Biochemist: Which surface of the target, a MarR family transcriptional regulator from the FCB group, does this 64-residue minibinder cover?

The target is MNENGSPSLEGALDADTAAALQLWVVLNRALRAVAEHARRDLERHGLGPTEFAVLEVLYHRGALTLGEVGERVLLTSGSITYVADKLQQRGLLERRTCAADRRVCYADLTSEGRSRIAEIFPQHAQALCHVMDGLTTEEKRIATALLKRLGHHARDAR

The starting binder is MSIFEEAQEAIDRIGPEFPELRDEYYERKERYDKLWDQYDDEYELYLKVLNFLDLLNQIIKLAR

Computed backbone of the complex, before any changes:
């Protein structure tokens, strides 16, 4: 506060406000840096994040309807169809109708798709770990706990 | 400016030219904003977040 009890227009933030603004900036910077590294790792394997997510969900869950895949990877119905078409053209995904109800369309990995994701997943998990090596395991746990508390408070601030 | 604010400004500018992308952005953003208590699988959450951020980056690049 200046002499008149009014904050000056610049740099007159109290310590708590300044710390909050700094935290906001580093949250954004860290998120963008980690996400970009993850995207580049997938690109090195010839996949976009959306393609990877679809293949990965099918790998771990088995055959699913396109609606179920879209729900699990946060895609619209139009976008899931488009991505599935591209993956099918690449020989990584196949579709089939359900014998009991021909209106139901399932997606599943081909043999090639399954082999491809089994090879990529452990390398991608390692790349994700590596990008966060600036923190120890304990520091990652502390950061997780702190960010969960921050986020729950912000959401609950009805 | 955060990536979320940057993407919103981009979609406001280019949305009239790309109405399907604008509709996709708002649909996926609504679902993204609701992720807090619904998911306990850490890896599936990672995939959702990564996929949504990829959409935001595409929108930002298109608006440049």
């Amino acid at each position: 506060m200046n002499e008149n009890g009014s904050p000056s227009l610049e740099g007159a933030l109290d310590a708590d406000t300044a710390a909050a603004l700094q935290l906001w900036v580093v949250l954004n910077r860290a998120l963008r840096a980690v996400a970009e590294h993850a995207r580049r790792d997938l690109e090195r394997h010839g996949l976009g994040p959306t393609e990877f997510a679809v293949l990965e969900v099918l790998y771990h869950r088995g055959a699913l309807t396109l609606g179920e895949v879209g729900e699990r990877v946060l895609l619209t119905s139009g976008s899931i169809t488009y991505v599935a078409d591209k993956l099918q053209q690449r020989g990584l995904l196949e579709r089939r109708t359900c014998a009991a109800d021909r209106r139901v369309c399932y997606a599943d990995l081909t043999s090639e798709g399954r082999s491809r994701i089994a090879e990529i997943f452990p390398q991608h998990a390692q790349a994700l770990c590596h990008v966060m090596d600036g923190l120890t395991t304990e520091e990652k746990r502390i950061a997780t706990a702190l960010l969960k508390r921050l986020g729950h408070h912000a959401r609950d601030a009805r | 400016m955060s990536i979320f604010e940057e993407a919103q400004e981009a979609i406001d500018r280019i949305g009239p030219e790309f109405p399907e992308l604008r509709d996709e952005y708002y649909e996926r953003k609504e679902r993204y904003d609701k992720l807090w208590d619904q998911y306990d699988d850490e890896y599936e959450l990672y995939l959702k977040v990564l996929n949504f951020l990829d959409l935001l980056n595409q929108i930002i690049k298109l608006a440049r």

Structural biologist: A mostly helical face, plus the target's L74–T76 loop. The binder's first helix lies near the target's L31 and R32, its second meets that loop, and its third runs across P49, F52 and F121. All structures and outcomes here are computed, so real binding may differ.

Biochemist: Take the binder changes in turn, each against the best design so far, our working design. Is binding predicted to survive W36F intact?

Structural biologist: Yes, essentially intact. In a binder loop, either ring rests against the target's G151, H152 and R155, so the smaller one seems sufficient. With no clear gain, W36 stays.

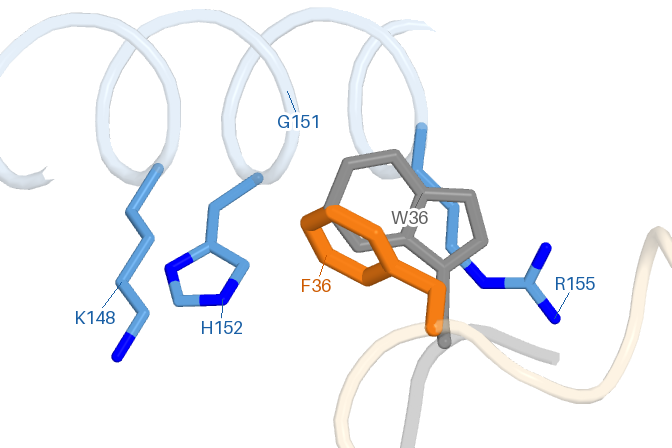
W36F beside the target's G151, H152 and R155, with the old side chain gray, the new one orange and target residues blue. These views use one predicted model apiece and draw its polar contacts as dashes; a bond that most other predictions lack is treated as absent in the text.

Biochemist: Up, down or flat: what is the prediction for R28K?

Structural biologist: Down. From the second helix, R28 hydrogen-bonds to the backbone of the target's L74 and touches T76. The lysine cannot be placed reliably, so any explanation is tentative, but arginine's reach and broad hydrogen-bonding tip may matter beyond its charge. We keep R28.

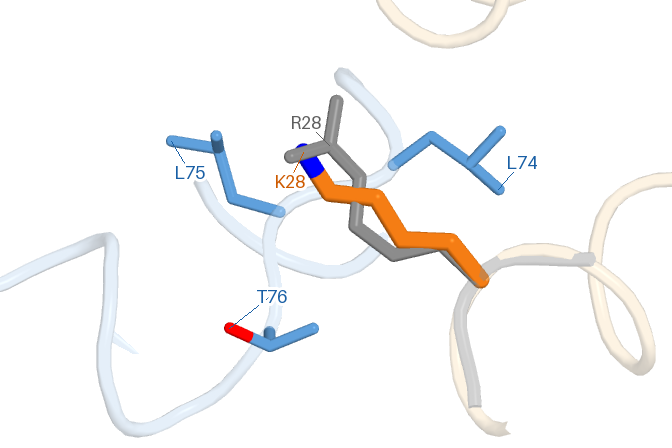
R28K with the target's L74, L75 and T76.

Biochemist: True or false: Y32F would cost the binder some predicted binding.

Structural biologist: False; it is about the same. Both rings lean on the target's L74 from the second helix, suggesting that the hydroxyl adds little. The working design keeps tyrosine.

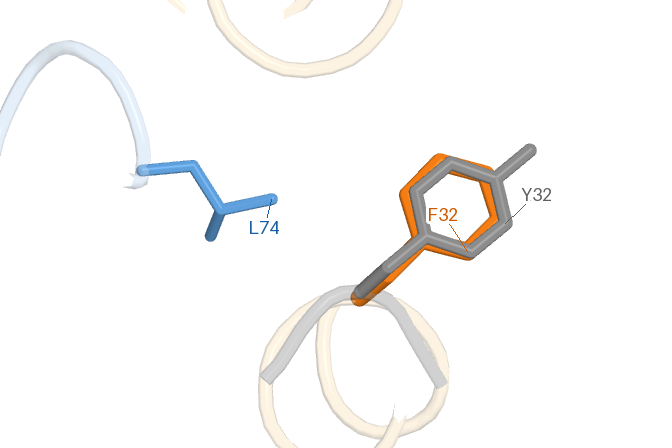
Y32F next to the target's L74.

Biochemist: Which direction does modelled binding move with Y43I?

Structural biologist: Sharply upward. On the third helix, tyrosine touches the target's F52, E56 and F121. Isoleucine retains only F121, while the binder's L50 now reaches the target's F52 and its E44 settles against R72. A smaller aliphatic side chain probably lets the helix seat better. This mutant becomes the working design.

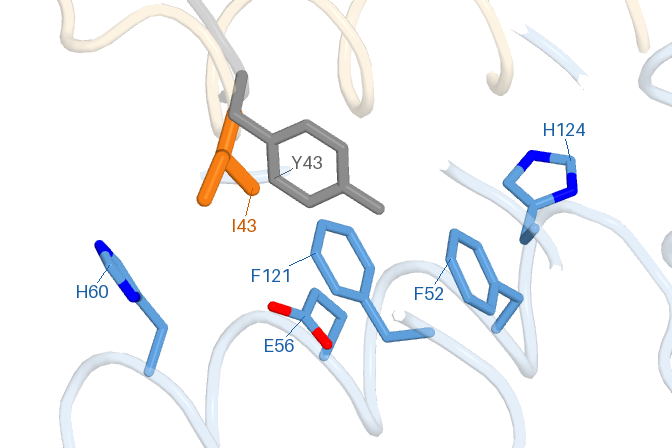
Y43I among the target's F52, E56 and F121.

Biochemist: Would you expect L50F to loosen the binder's hold?

Structural biologist: Yes, the predicted hold loosens. Leucine, also on the third helix, fits against the target's P49 and F52. Phenylalanine keeps P49 but trades F52 for A38, R39 and L42, and the binder's Y32 loses the target's L74. The ring may be too bulky for leucine's niche, so L50 stays.

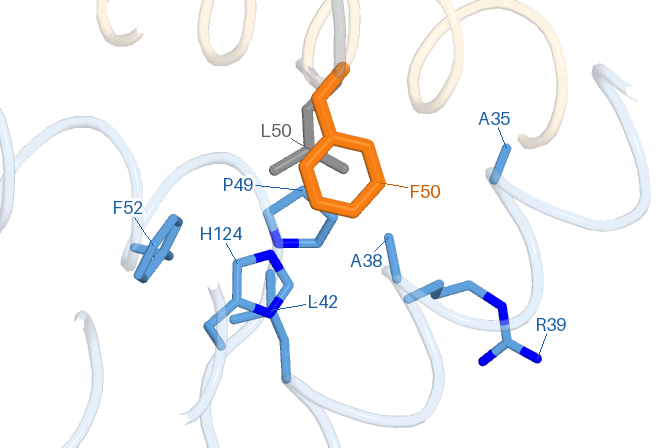
L50F with the target's A38, R39, L42, P49 and F52.

Biochemist: Does computed binding come through N51V intact?

Structural biologist: Yes, and it improves. This third-helix asparagine hydrogen-bonds to the target's T50 and the backbone of V73. Valine gives up those bonds but nestles against T50, V73 and L75, a largely nonpolar patch that plausibly prefers it. The binder's D54 also gains a hydrogen bond to T50, and its E24 one to T76. V51 joins the working design.

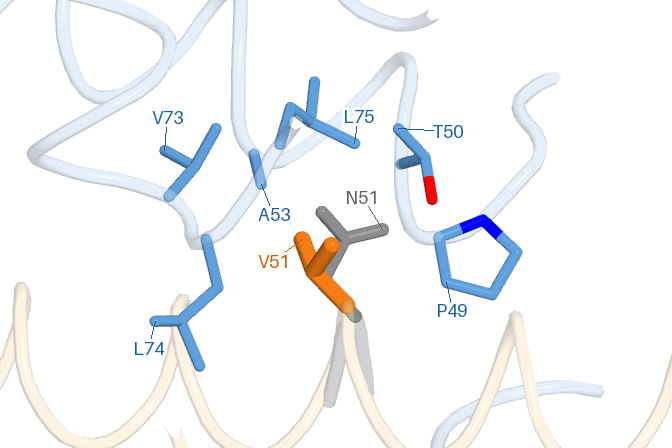
N51V beside the target's T50, V73 and L75.

Biochemist: Is K48F predicted to send binding up, down or nowhere?

Structural biologist: Down, by a lot. From the third helix, lysine lies along the target's R72 and L74 and hydrogen-bonds to the R72 backbone. Phenylalanine touches both without that bond, and the binder's V51 loses the target's T50. A rigid, uncharged ring seems a poor substitute beside these backbone oxygens. K48 stays.

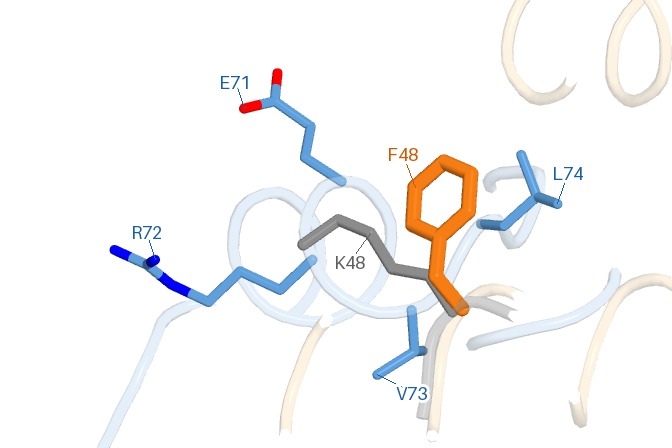
K48F with the target's R72, V73 and L74.

Biochemist: True or false: the prediction has L47Y costing some binding.

Structural biologist: True, it weakens. Leucine sits mid-way along the third helix, against the target's F52, A53 and E56. Tyrosine keeps these, reaches V57 and hydrogen-bonds to E56. The contacts don't explain the loss, though crowding is possible. We keep leucine.

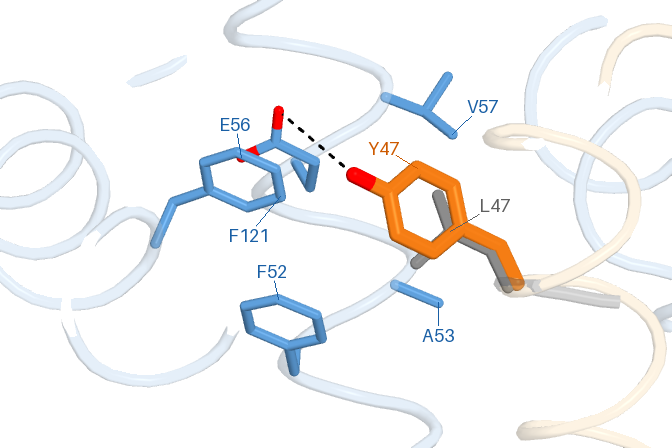
L47Y among the target's F52, A53, E56 and V57.

Biochemist: Which way does predicted binding go with K48L?

Structural biologist: Steeply downward. Leucine keeps the target's L74 but loses R72 altogether, and the binder's E24 loses its hydrogen bonds to the target's T76 and S79. Since a ring and an aliphatic chain both fare badly, I infer that lysine's charge or flexible reach matters. It stays.

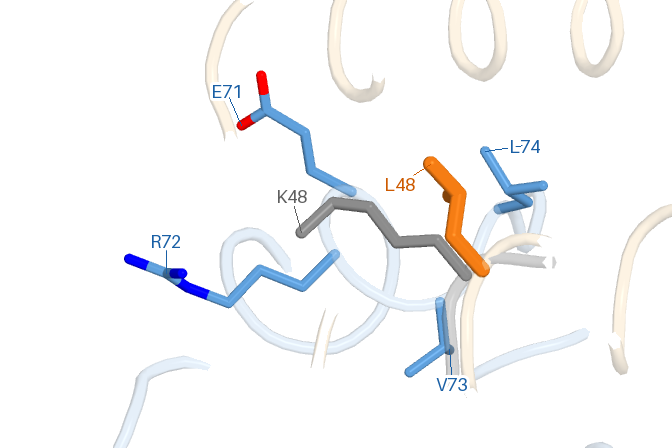
K48L beside the target's R72 and L74.

Biochemist: Should I expect I43L to loosen the hold?

Structural biologist: No, the modelled hold is about unchanged. Leucine keeps the target's F121 and adds E56 and H60, with no evident benefit. Either mid-sized aliphatic residue appears to suit this spot, and I43 remains.

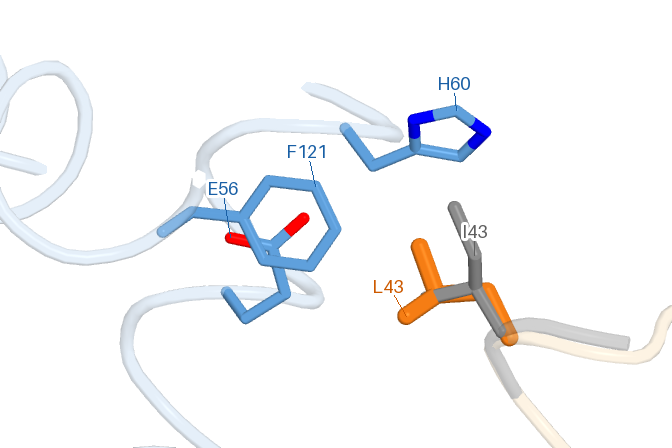
I43L with the target's E56, H60 and F121.

Biochemist: Does binding survive L50Y intact in the prediction?

Structural biologist: No, it weakens. Tyrosine keeps the target's F52, loses P49, reaches A38 and L42, and hydrogen-bonds to H124. Meanwhile the binder's Y46 loses its own grip on H124 and L128. As with phenylalanine, a ring here seems to gain contacts at another residue's expense. L50 stays.

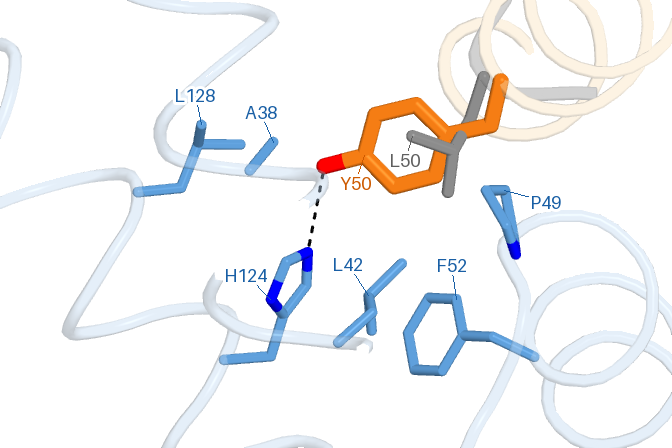
L50Y among the target's A38, L42, F52, H124 and L128.

Biochemist: Up, down or flat for computed binding with R31E?

Structural biologist: Far down. This second-helix arginine hydrogen-bonds to the backbone of the target's G70 and L75 and rests on L74. Glutamate only grazes L74, and the binder's K48 loses its bond to the target's R72. A carboxylate cannot donate hydrogen bonds to backbone oxygens and probably repels them. We keep R31.

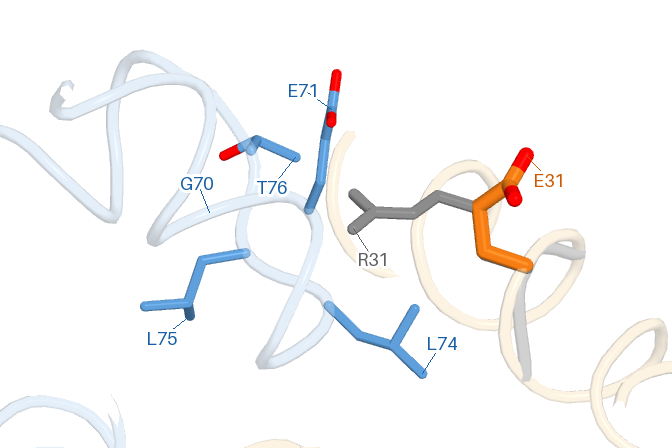
R31E with the target's G70, L74 and L75.

Biochemist: True or false: E24I would give up some predicted binding.

Structural biologist: True. From the second helix, glutamate hydrogen-bonds to the target's T76 and S79. Isoleucine still touches T76 but can bond to neither hydroxyl. The binder's R28 shifts to bond with S79, apparently without making up the difference. E24 stays.

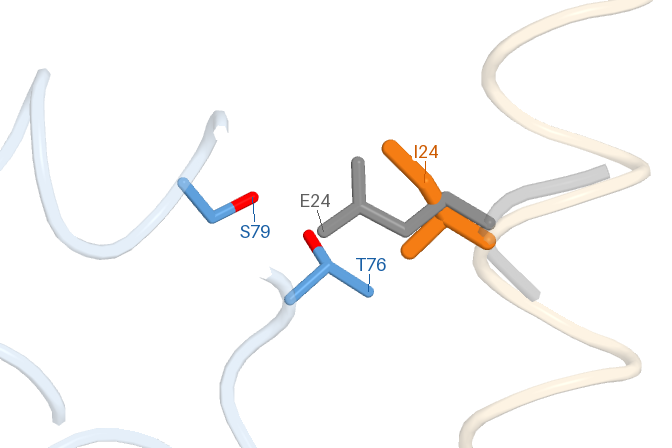
E24I beside the target's T76 and S79.

Biochemist: Where does modelled binding move with E6D?

Structural biologist: Nowhere much. The first-helix glutamate forms a salt bridge with the target's R32, whereas the shorter aspartate makes no lasting contact. The binder's F4 also loses the target's L31, so these contacts may contribute little. E6 remains.

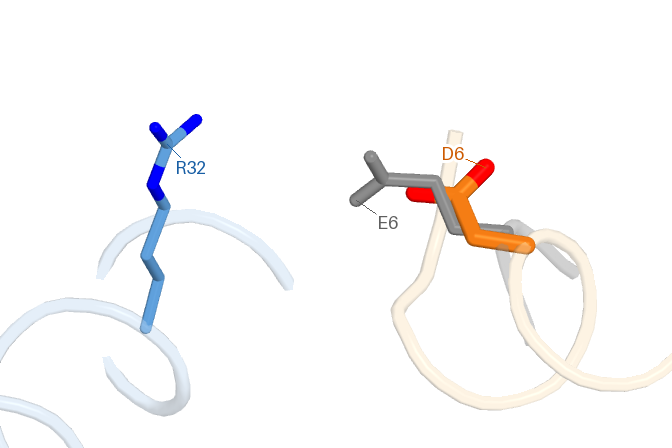
E6D near the target's R32.

Biochemist: Would you expect a looser hold from E44F?

Structural biologist: No, the predicted hold is much the same. This third-helix glutamate forms salt bridges with the target's R61 and R72, while phenylalanine lies against V57, H60 and R61. Surface burial may compensate for the lost charge pairing. We keep E44.

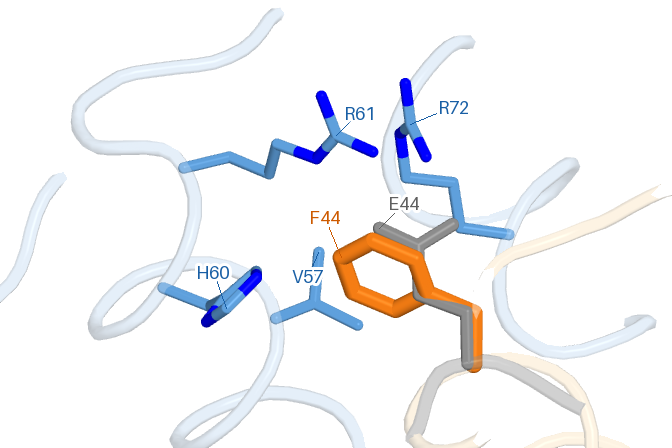
E44F with the target's V57, H60, R61 and R72.

Biochemist: Is binding expected to survive Y39D intact?

Structural biologist: Yes, and the prediction improves. Neither residue in this binder loop makes a persistent contact with the target, so the contacts don't explain the gain; an effect on loop shape or overall charge is conceivable. The binder's K48 swaps its bond to the target's R72 backbone for contact with V73, suggesting that this bond alone isn't what makes lysine valuable. D39 enters the working design.

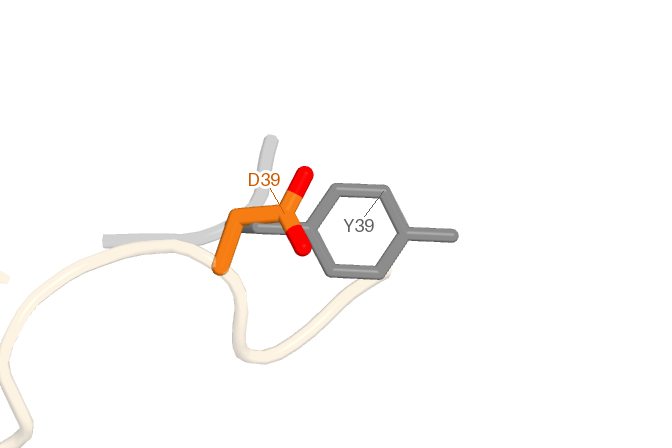
Y39D, with no target residue close enough to be drawn.

Biochemist: And the prediction for the binder's F52Y: up, down or flat?

Structural biologist: Flat, near enough. In the working design this third-helix phenylalanine has no stable target contact, and tyrosine merely brushes the target's L74. The hydroxyl seems to have little to do, so phenylalanine stays.

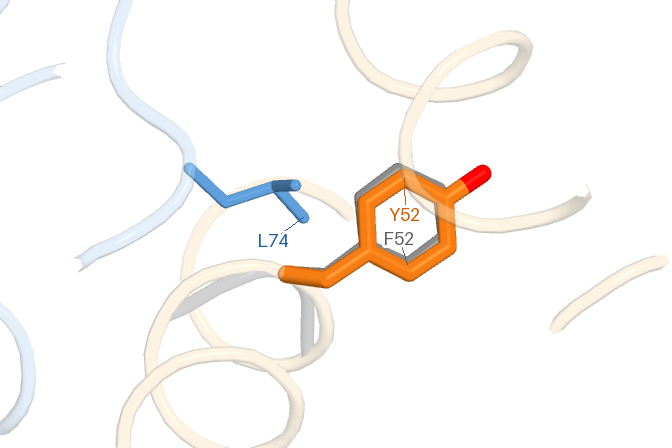
The binder's F52Y near the target's L74.

Biochemist: Which design comes out best overall?

Structural biologist: The one carrying Y43I, N51V and Y39D. It is predicted to be far better than the start, with a confidently modelled interface.

Its sequence is MSIFEEAQEAIDRIGPEFPELRDEYYERKERYDKLWDQDDDEIELYLKVLVFLDLLNQIIKLAR

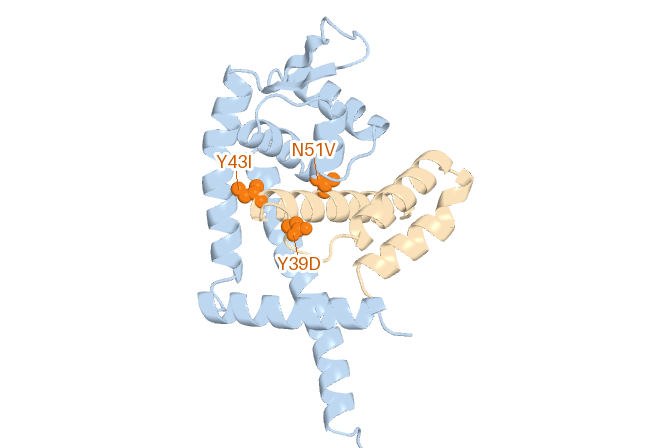
The whole final complex, with the target pale blue, the binder pale orange and the side chains changed by Y39D, Y43I and N51V as orange spheres.

Biochemist: So what does this target want from a binder?

Structural biologist: The predictions favor compact nonpolar side chains along the third helix: isoleucine or leucine at 43 against the target's F121, leucines at 47 and 50 around its F52, and valine at 51 against its T50, V73 and L75. They disfavor tyrosine at 43, 47 and 50, and phenylalanine at 50, even when the ring touches more of the target.

Around the target's G70–S79 stretch, they favor charged side chains with reach: the binder's R28 and R31 for backbone oxygens, E24 for hydroxyls, and K48 alongside the target's R72 and L74. Above all, avoid reversing the charge at 31 or putting a hydrophobic residue at 48. Away from the interface, aspartate is preferred to tyrosine at binder position 39, while positions 6, 32, 36, 44 and 52 appear tolerant of the changes tried.